The target was a bacterial DUF433 domain-containing protein.

Target sequence: MTNPLLARITSDPAIFGGKPIIRGQRFAVEHLLGYLSAGMSEAELLEQFPFLEPDDVKAALLYAGKLSGMTRMSGAAVGAASEEAEAPAR

Starting nanobody sequence: QLQLVESGGGLVQAGGSMRLSCAASGSISGLVMGWHRQAPGKQRELVAAIASDVTIYDDSVKGRFTISRDNTKNTVYLQMNSLKVEDTAVYYCARIRLESGRLTAYWGQGTQVTVSS

All structures and outcomes here were predicted by a model, and none was measured in an experiment.

## Candidate 1

Scored threonine in place of Ala51 with glycine in place of Asp58, both in the binder's CDR2. Predicted verdict: a large loss. Ala51 had rested against target Leu36 and Leu61, while Asp58 only grazed target Lys66. The candidate could not be placed reliably on the target. A larger, polar threonine may have suited the leucines poorly, though the glycine could also have been responsible.

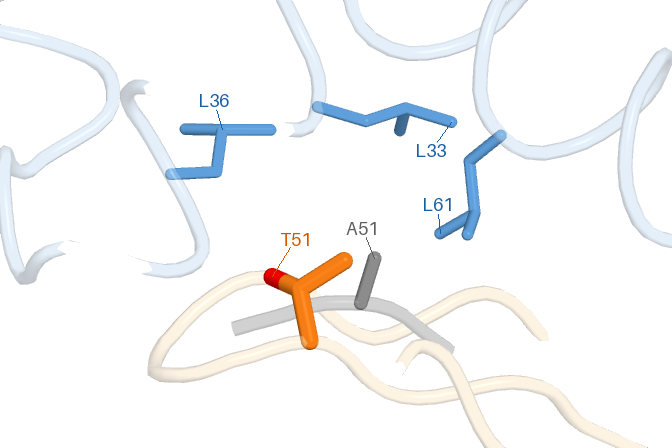
Threonine (orange) in place of Ala51 (gray), with target Leu33, Leu36 and Leu61 in blue. In every panel, a dashed line is a polar contact in that particular model; the text counts only contacts that most of the models share.

## Candidate 2

Considered leucine in place of Ile56 in CDR2, which worsened predicted binding. Both side chains lay against target Lys58, Leu61 and Leu62, so the contacts did not explain the loss. Isoleucine's branching may simply have fitted that surface better.

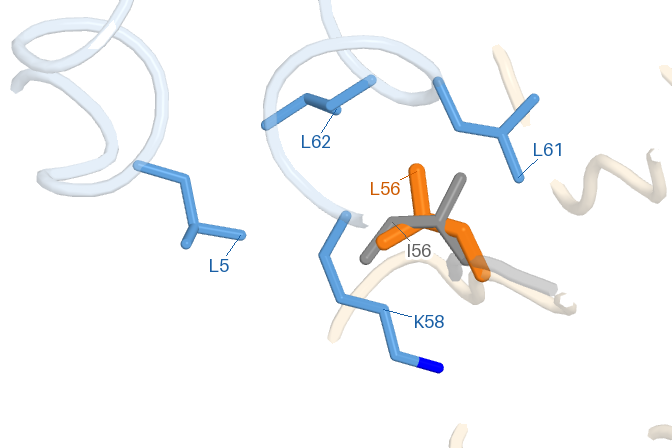
Leucine in place of Ile56, with target Lys58, Leu61 and Leu62.

## Candidate 3

The binder's CDR3 was altered by asparagine in place of Ile96 and tryptophan in place of Leu98. Its modelled grip loosened greatly. Ile96 had met target Ala64 and Ser68, and Leu98 had met target Glu30 and Leu33. No dependable complex emerged. Added polarity at one site or added bulk at the other could have spoiled the fit against these helical residues.

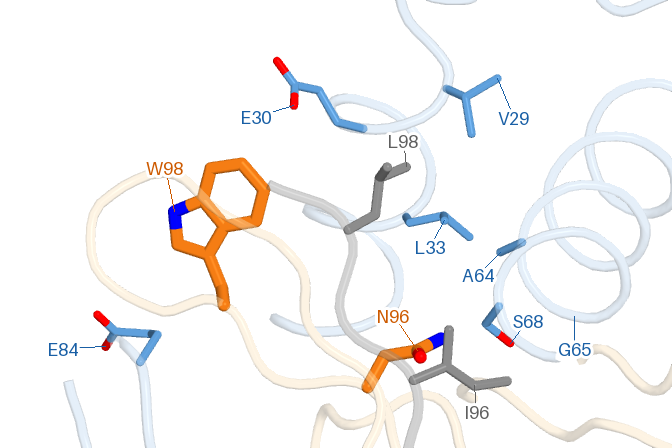
Asparagine in place of Ile96 and tryptophan in place of Leu98, overlaid on the parent's pose, with target Glu30, Leu33, Ala64 and Ser68.

## Candidate 4

The variant with asparagine in place of Asp53 and phenylalanine in place of Ala105 showed much poorer predicted binding. In CDR2, Asp53 had touched target Ser41 and hydrogen-bonded to the backbone of target Glu42. In CDR3, Ala105 had sat against target Ser68. The new arrangement was too uncertain to read, leaving both the lost charge and the added ring as possible causes.

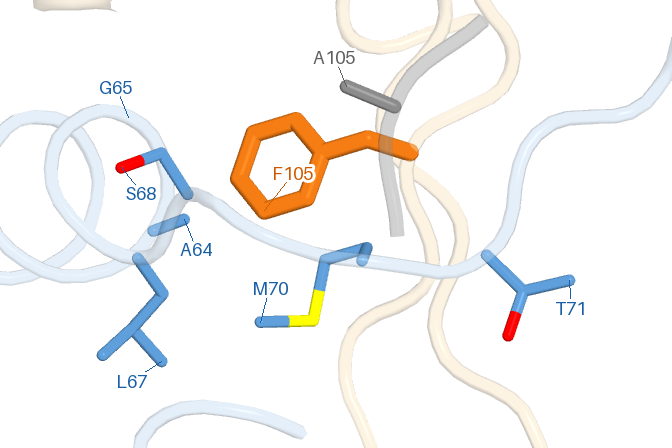
Phenylalanine in place of Ala105, with target Ala64, Leu67 and Ser68.

## Candidate 5

Scored histidine in place of Asp53 alone. Predicted verdict: a loss. Histidine kept no stable contact with the target, giving up Ser41 and Glu42. The binder shifted, its Ala51 left target Leu36, and its Ser52 lost a hydrogen bond to the backbone of target Met40. This suggested that the short, charged aspartate helped anchor the surrounding loop.

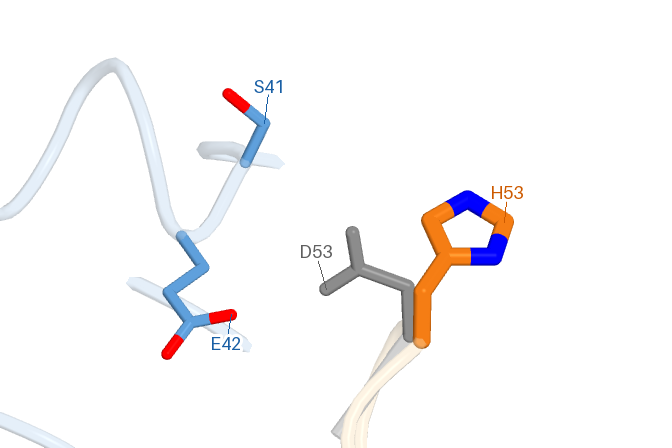
Histidine in place of Asp53, with target Ser41 and Glu42.

## Candidate 6

Considered valine in place of Thr55 (CDR2) with serine in place of Thr104 (CDR3), which weakened computed binding. Binder position 55 exchanged a backbone hydrogen bond to target Lys58 for a faint touch on Leu61. Position 104 stayed peripheral, brushing target Glu83 instead of Ser68 and Thr71. The binder moved, and its Ala105 left target Ser68. Since valine has the same backbone atoms as threonine, the bond was probably lost indirectly.

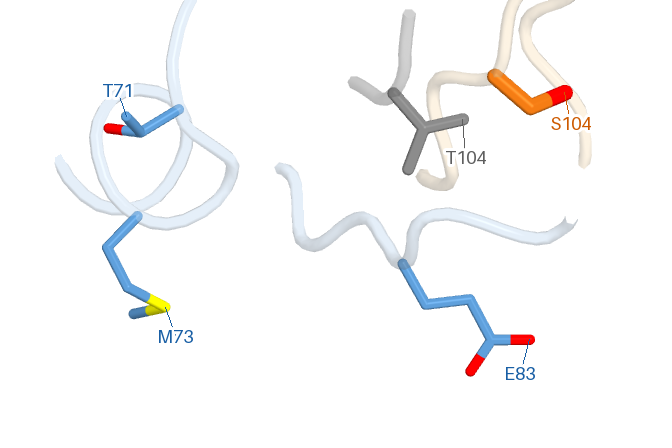
Serine in place of Thr104, with target Thr71, Met73 and Glu83.

## Candidate 7

CDR2 was altered by tryptophan in place of Val54. The binder's predicted hold became far weaker. Valine had nestled among target Leu36, Glu42, Val57, Lys58 and Leu61, and with tryptophan no credible binding position was found. This partly hydrophobic pocket probably lacked room for an indole ring.

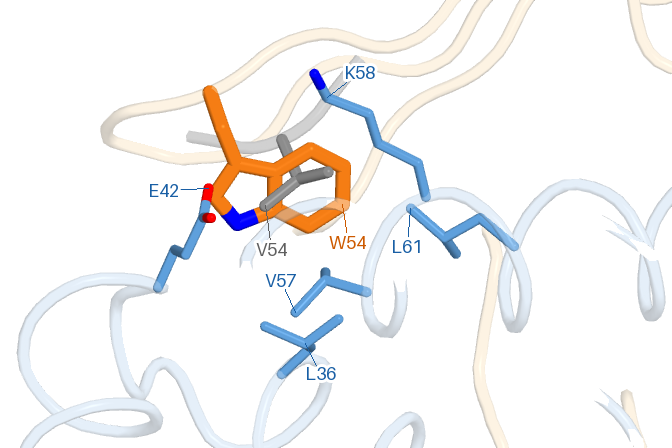
Tryptophan in place of Val54, with target Leu36, Glu42, Val57, Lys58 and Leu61.

## Candidate 8

The variant with isoleucine in place of both Leu98 and Ala105 showed much poorer modelled binding. In the parent, these CDR3 residues had met target Glu30 and Leu33, and target Ser68, respectively. The candidate had no trustworthy placement. Branching close to the backbone may have crowded either site.

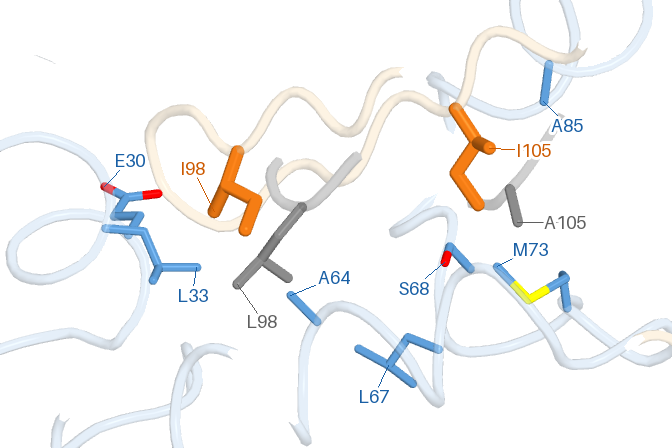
Isoleucine in place of Leu98 and Ala105, with target Glu30, Leu33 and Ser68.

## Candidate 9

Scored isoleucine in place of Gly30 in CDR1. Predicted verdict: a gain. The backbone hydrogen bond to target Ser37 survived, and the new side chain also packed against that serine, as glycine could not. The binder shifted and its Ala105 came away from target Ser68. Either the added packing or the new seating may have helped in this background. This candidate replaced the starting design as the parent.

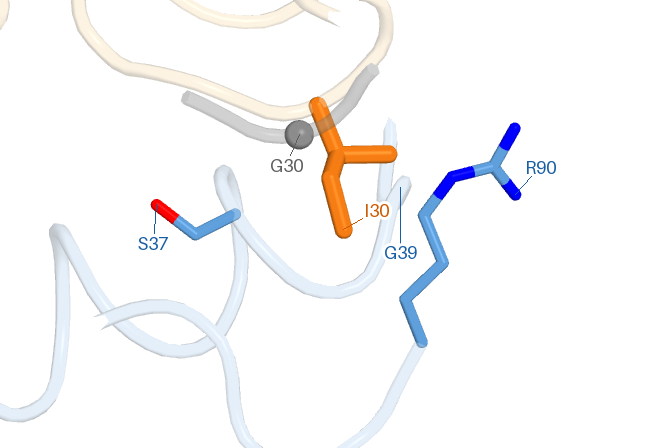
Isoleucine in place of Gly30, with target Ser37 and Gly39.

## Candidate 10

Considered tyrosine in place of Val32 (CDR1) with serine in place of Glu99 (CDR3), which improved predicted binding. Valine had scarcely reached target Ser37 and Leu61. Tyrosine lay against target Leu33, Leu61 and Ala64 and hydrogen-bonded to the backbone of Leu61 and Gly65. Position 99 only skimmed target Glu30 before and after, and a shift drew binder Ala49 back from target Leu61.

A ring tipped with a hydroxyl plausibly suited this hydrophobic patch and its accessible backbone, but removing a negative charge near target Glu30 may also have helped. Both mutations were carried forward.

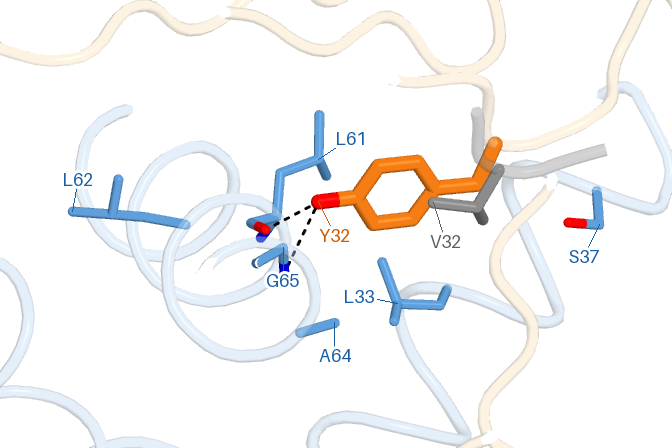
Tyrosine in place of Val32, with target Leu33, Leu61, Ala64 and Gly65.

## Candidate 11

The binder was altered by tyrosine in place of Ser52 (CDR2) and phenylalanine in place of Arg97 (CDR3). Its computed grip loosened sharply. Serine had touched target Leu36 and bonded to the Met40 backbone, whereas tyrosine lay along target Gly39, Met40 and Ser41 without that bond. Neither residue at position 97 held a lasting contact.

As the binder moved, its Trp107 gained target Gly69, but its Leu98 left target Val29, and its Ser100 and Gly101 lost backbone bonds to target Glu30. Either ring could have driven the displacement.

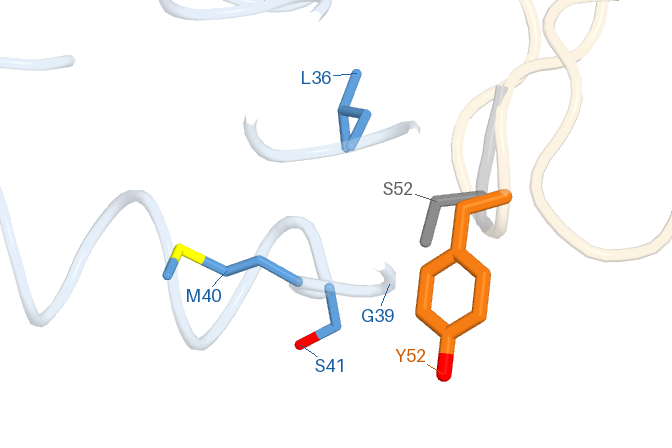
Tyrosine in place of Ser52, with target Leu36, Gly39, Met40 and Ser41.

## Candidate 12

The CDR3 variant with glycine in place of Arg102 and leucine in place of Tyr106 showed far poorer predicted binding. Arginine had brushed target Glu84 and tyrosine had leaned on target Glu86, but neither replacement engaged the target consistently. The binder shifted, and its Leu46, Ala51 and Ser52 lost packing against target Lys66, Leu61 and Leu36, respectively. A change in loop shape may have unsettled the wider interface.

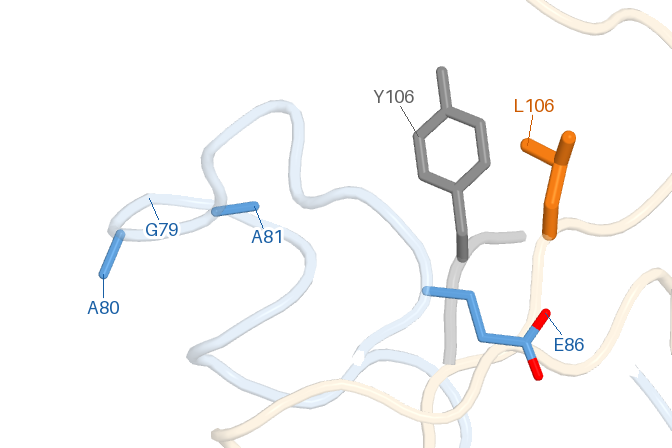
Leucine in place of Tyr106, with target Ala81 and Glu86.

## Candidate 13

Scored arginine in place of Asp53 with leucine in place of Ala105. Predicted verdict: a large loss. The parent's Asp53 still held target Ser41 and the Glu42 backbone, while its Ala105 only grazed target Ser68 and Met73. The candidate gave no reliable complex. Losing aspartate had already proved costly in candidate 5, and extra bulk at position 105 may have added to the damage.

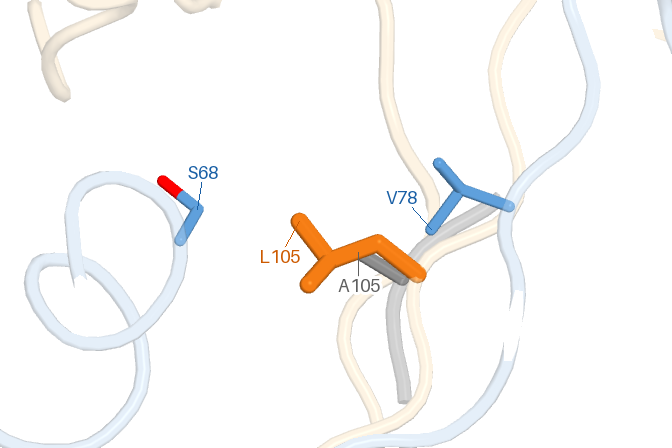
Leucine in place of Ala105, with target Ser68 and Val78.

## Candidate 14

Considered glycine in place of Ile30 with methionine in place of Arg97, which improved modelled binding. The restored CDR1 glycine gave up packing on target Ser37 and only lightly touched it and Leu36. Position 97 had no persistent target contact either way. Elsewhere, binder Val54 gained target Leu36 and binder Leu103 gained target Ala85, while binder Leu46 lost target Lys66.

Contacts at the mutated sites did not explain the gain. An indirect effect of methionine on CDR3 was possible, but it was not tested alone. This candidate became the parent.

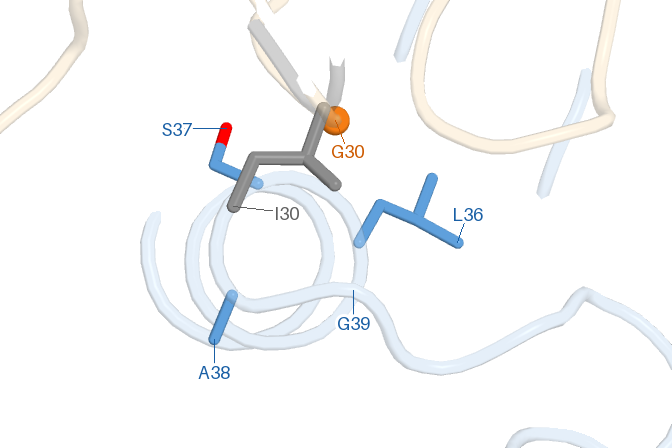
Glycine in place of Ile30, with target Leu36 and Ser37.

## Candidate 15

CDR3 was altered by leucine in place of Ile96 and histidine in place of Leu103. The binder's expected grip loosened. Position 96 kept its contact with target Ser68. Leu103 had covered target Ala64, Leu67, Ser68 and Ala85, whereas histidine reached only Leu67 and Thr71. Binder Trp107 also lost target Ser68. The polar ring may have suited this largely nonpolar patch less well, although the mutations were not separated.

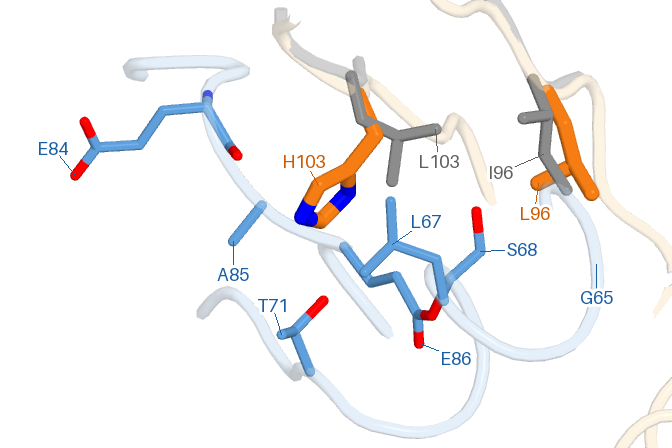
Leucine in place of Ile96 and histidine in place of Leu103, with target Leu67, Ser68, Thr71 and Ala85.

## Candidate 16

The variant with tryptophan in place of Leu31 (CDR1) and leucine in place of Ala49 (CDR2) showed much poorer computed binding. Position 31 lost its faint touch on target Ser37. Alanine had just reached target Leu61, while leucine pressed on both Leu61 and Gly65. The binder shifted, and its Tyr32 lost target Ala64 and its bonds to the Leu61 and Gly65 backbone, instead bonding to the Leu33 backbone and touching Ser37. Leucine may have competed for the tyrosine's space, though tryptophan could have contributed.

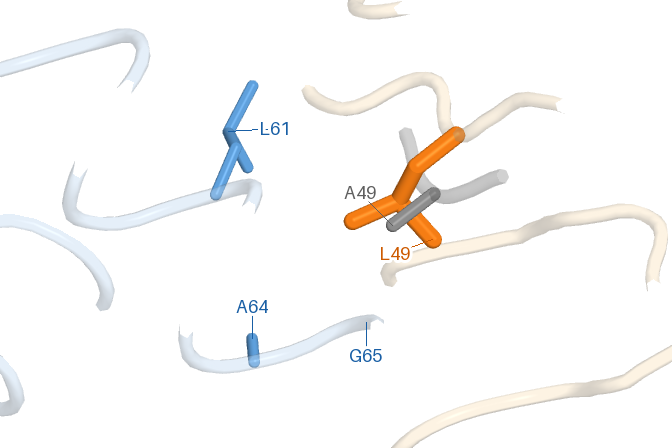
Leucine in place of Ala49, with target Leu61, Ala64 and Gly65.

## Candidate 17

Scored tryptophan in place of Tyr32 with glutamate in place of Arg102. Predicted verdict: a large loss. Tyr32 had combined packing with backbone hydrogen bonds around target Leu61 and Gly65, and in this parent Arg102 formed a salt bridge with target Glu84. No convincing placement remained. Tryptophan lacked the hydroxyl and glutamate would face a like charge, so either could have accounted for the loss.

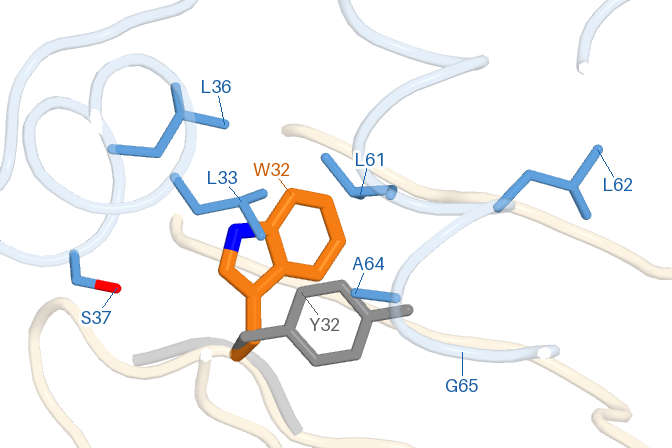
Tryptophan in place of Tyr32, overlaid on the parent's pose, with target Leu33, Leu61, Ala64 and Gly65.

## What the predictions favored

Candidate 14 was the best design overall, with far better predicted binding than the start. It carried tyrosine in place of Val32, methionine in place of Arg97 and serine in place of Glu99, and its interface was modelled with confidence.

Final sequence: QLQLVESGGGLVQAGGSMRLSCAASGSISGLYMGWHRQAPGKQRELVAAIASDVTIYDDSVKGRFTISRDNTKNTVYLQMNSLKVEDTAVYYCARIMLSSGRLTAYWGQGTQVTVSS

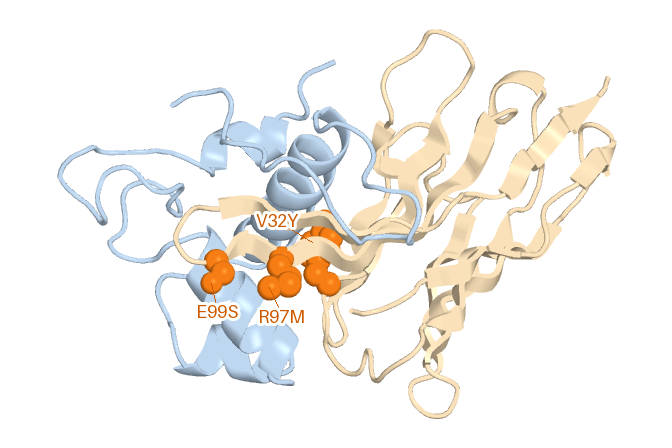
The whole final complex, with the target pale blue, the binder pale orange and side chains that differ from the start as orange spheres.

The predictions favored closely fitted side chains on the target's helical surface around Leu33, Leu36 and Leu61. On the binder, that meant tyrosine at 32 for packing and hydrogen bonds, small residues at 49 and 51, valine at 54 and isoleucine at 56. The target's backbone at Met40 and Glu42 was best served by the binder's short, polar Ser52 and Asp53.

In CDR3, the favored design kept aliphatic Ile96 and Leu103 near target Ser68, and Leu98 against target Val29 and Glu30. The backbone of binder Ser100 and Gly101 also held that glutamate. Binder His36 and Thr55 added hydrogen bonds to target Gly65 and Lys58, while binder Asp58 and Arg102 paired with the opposite charges of target Lys66 and Glu84.

Single mutations argued most directly against tryptophan at binder position 54, histidine at 53 and leucine at 56. With less certainty, paired mutations argued against extra bulk at 49, 51, 52, 98 or 105, polar residues at 96 or 103, and replacing Tyr32 or Arg102.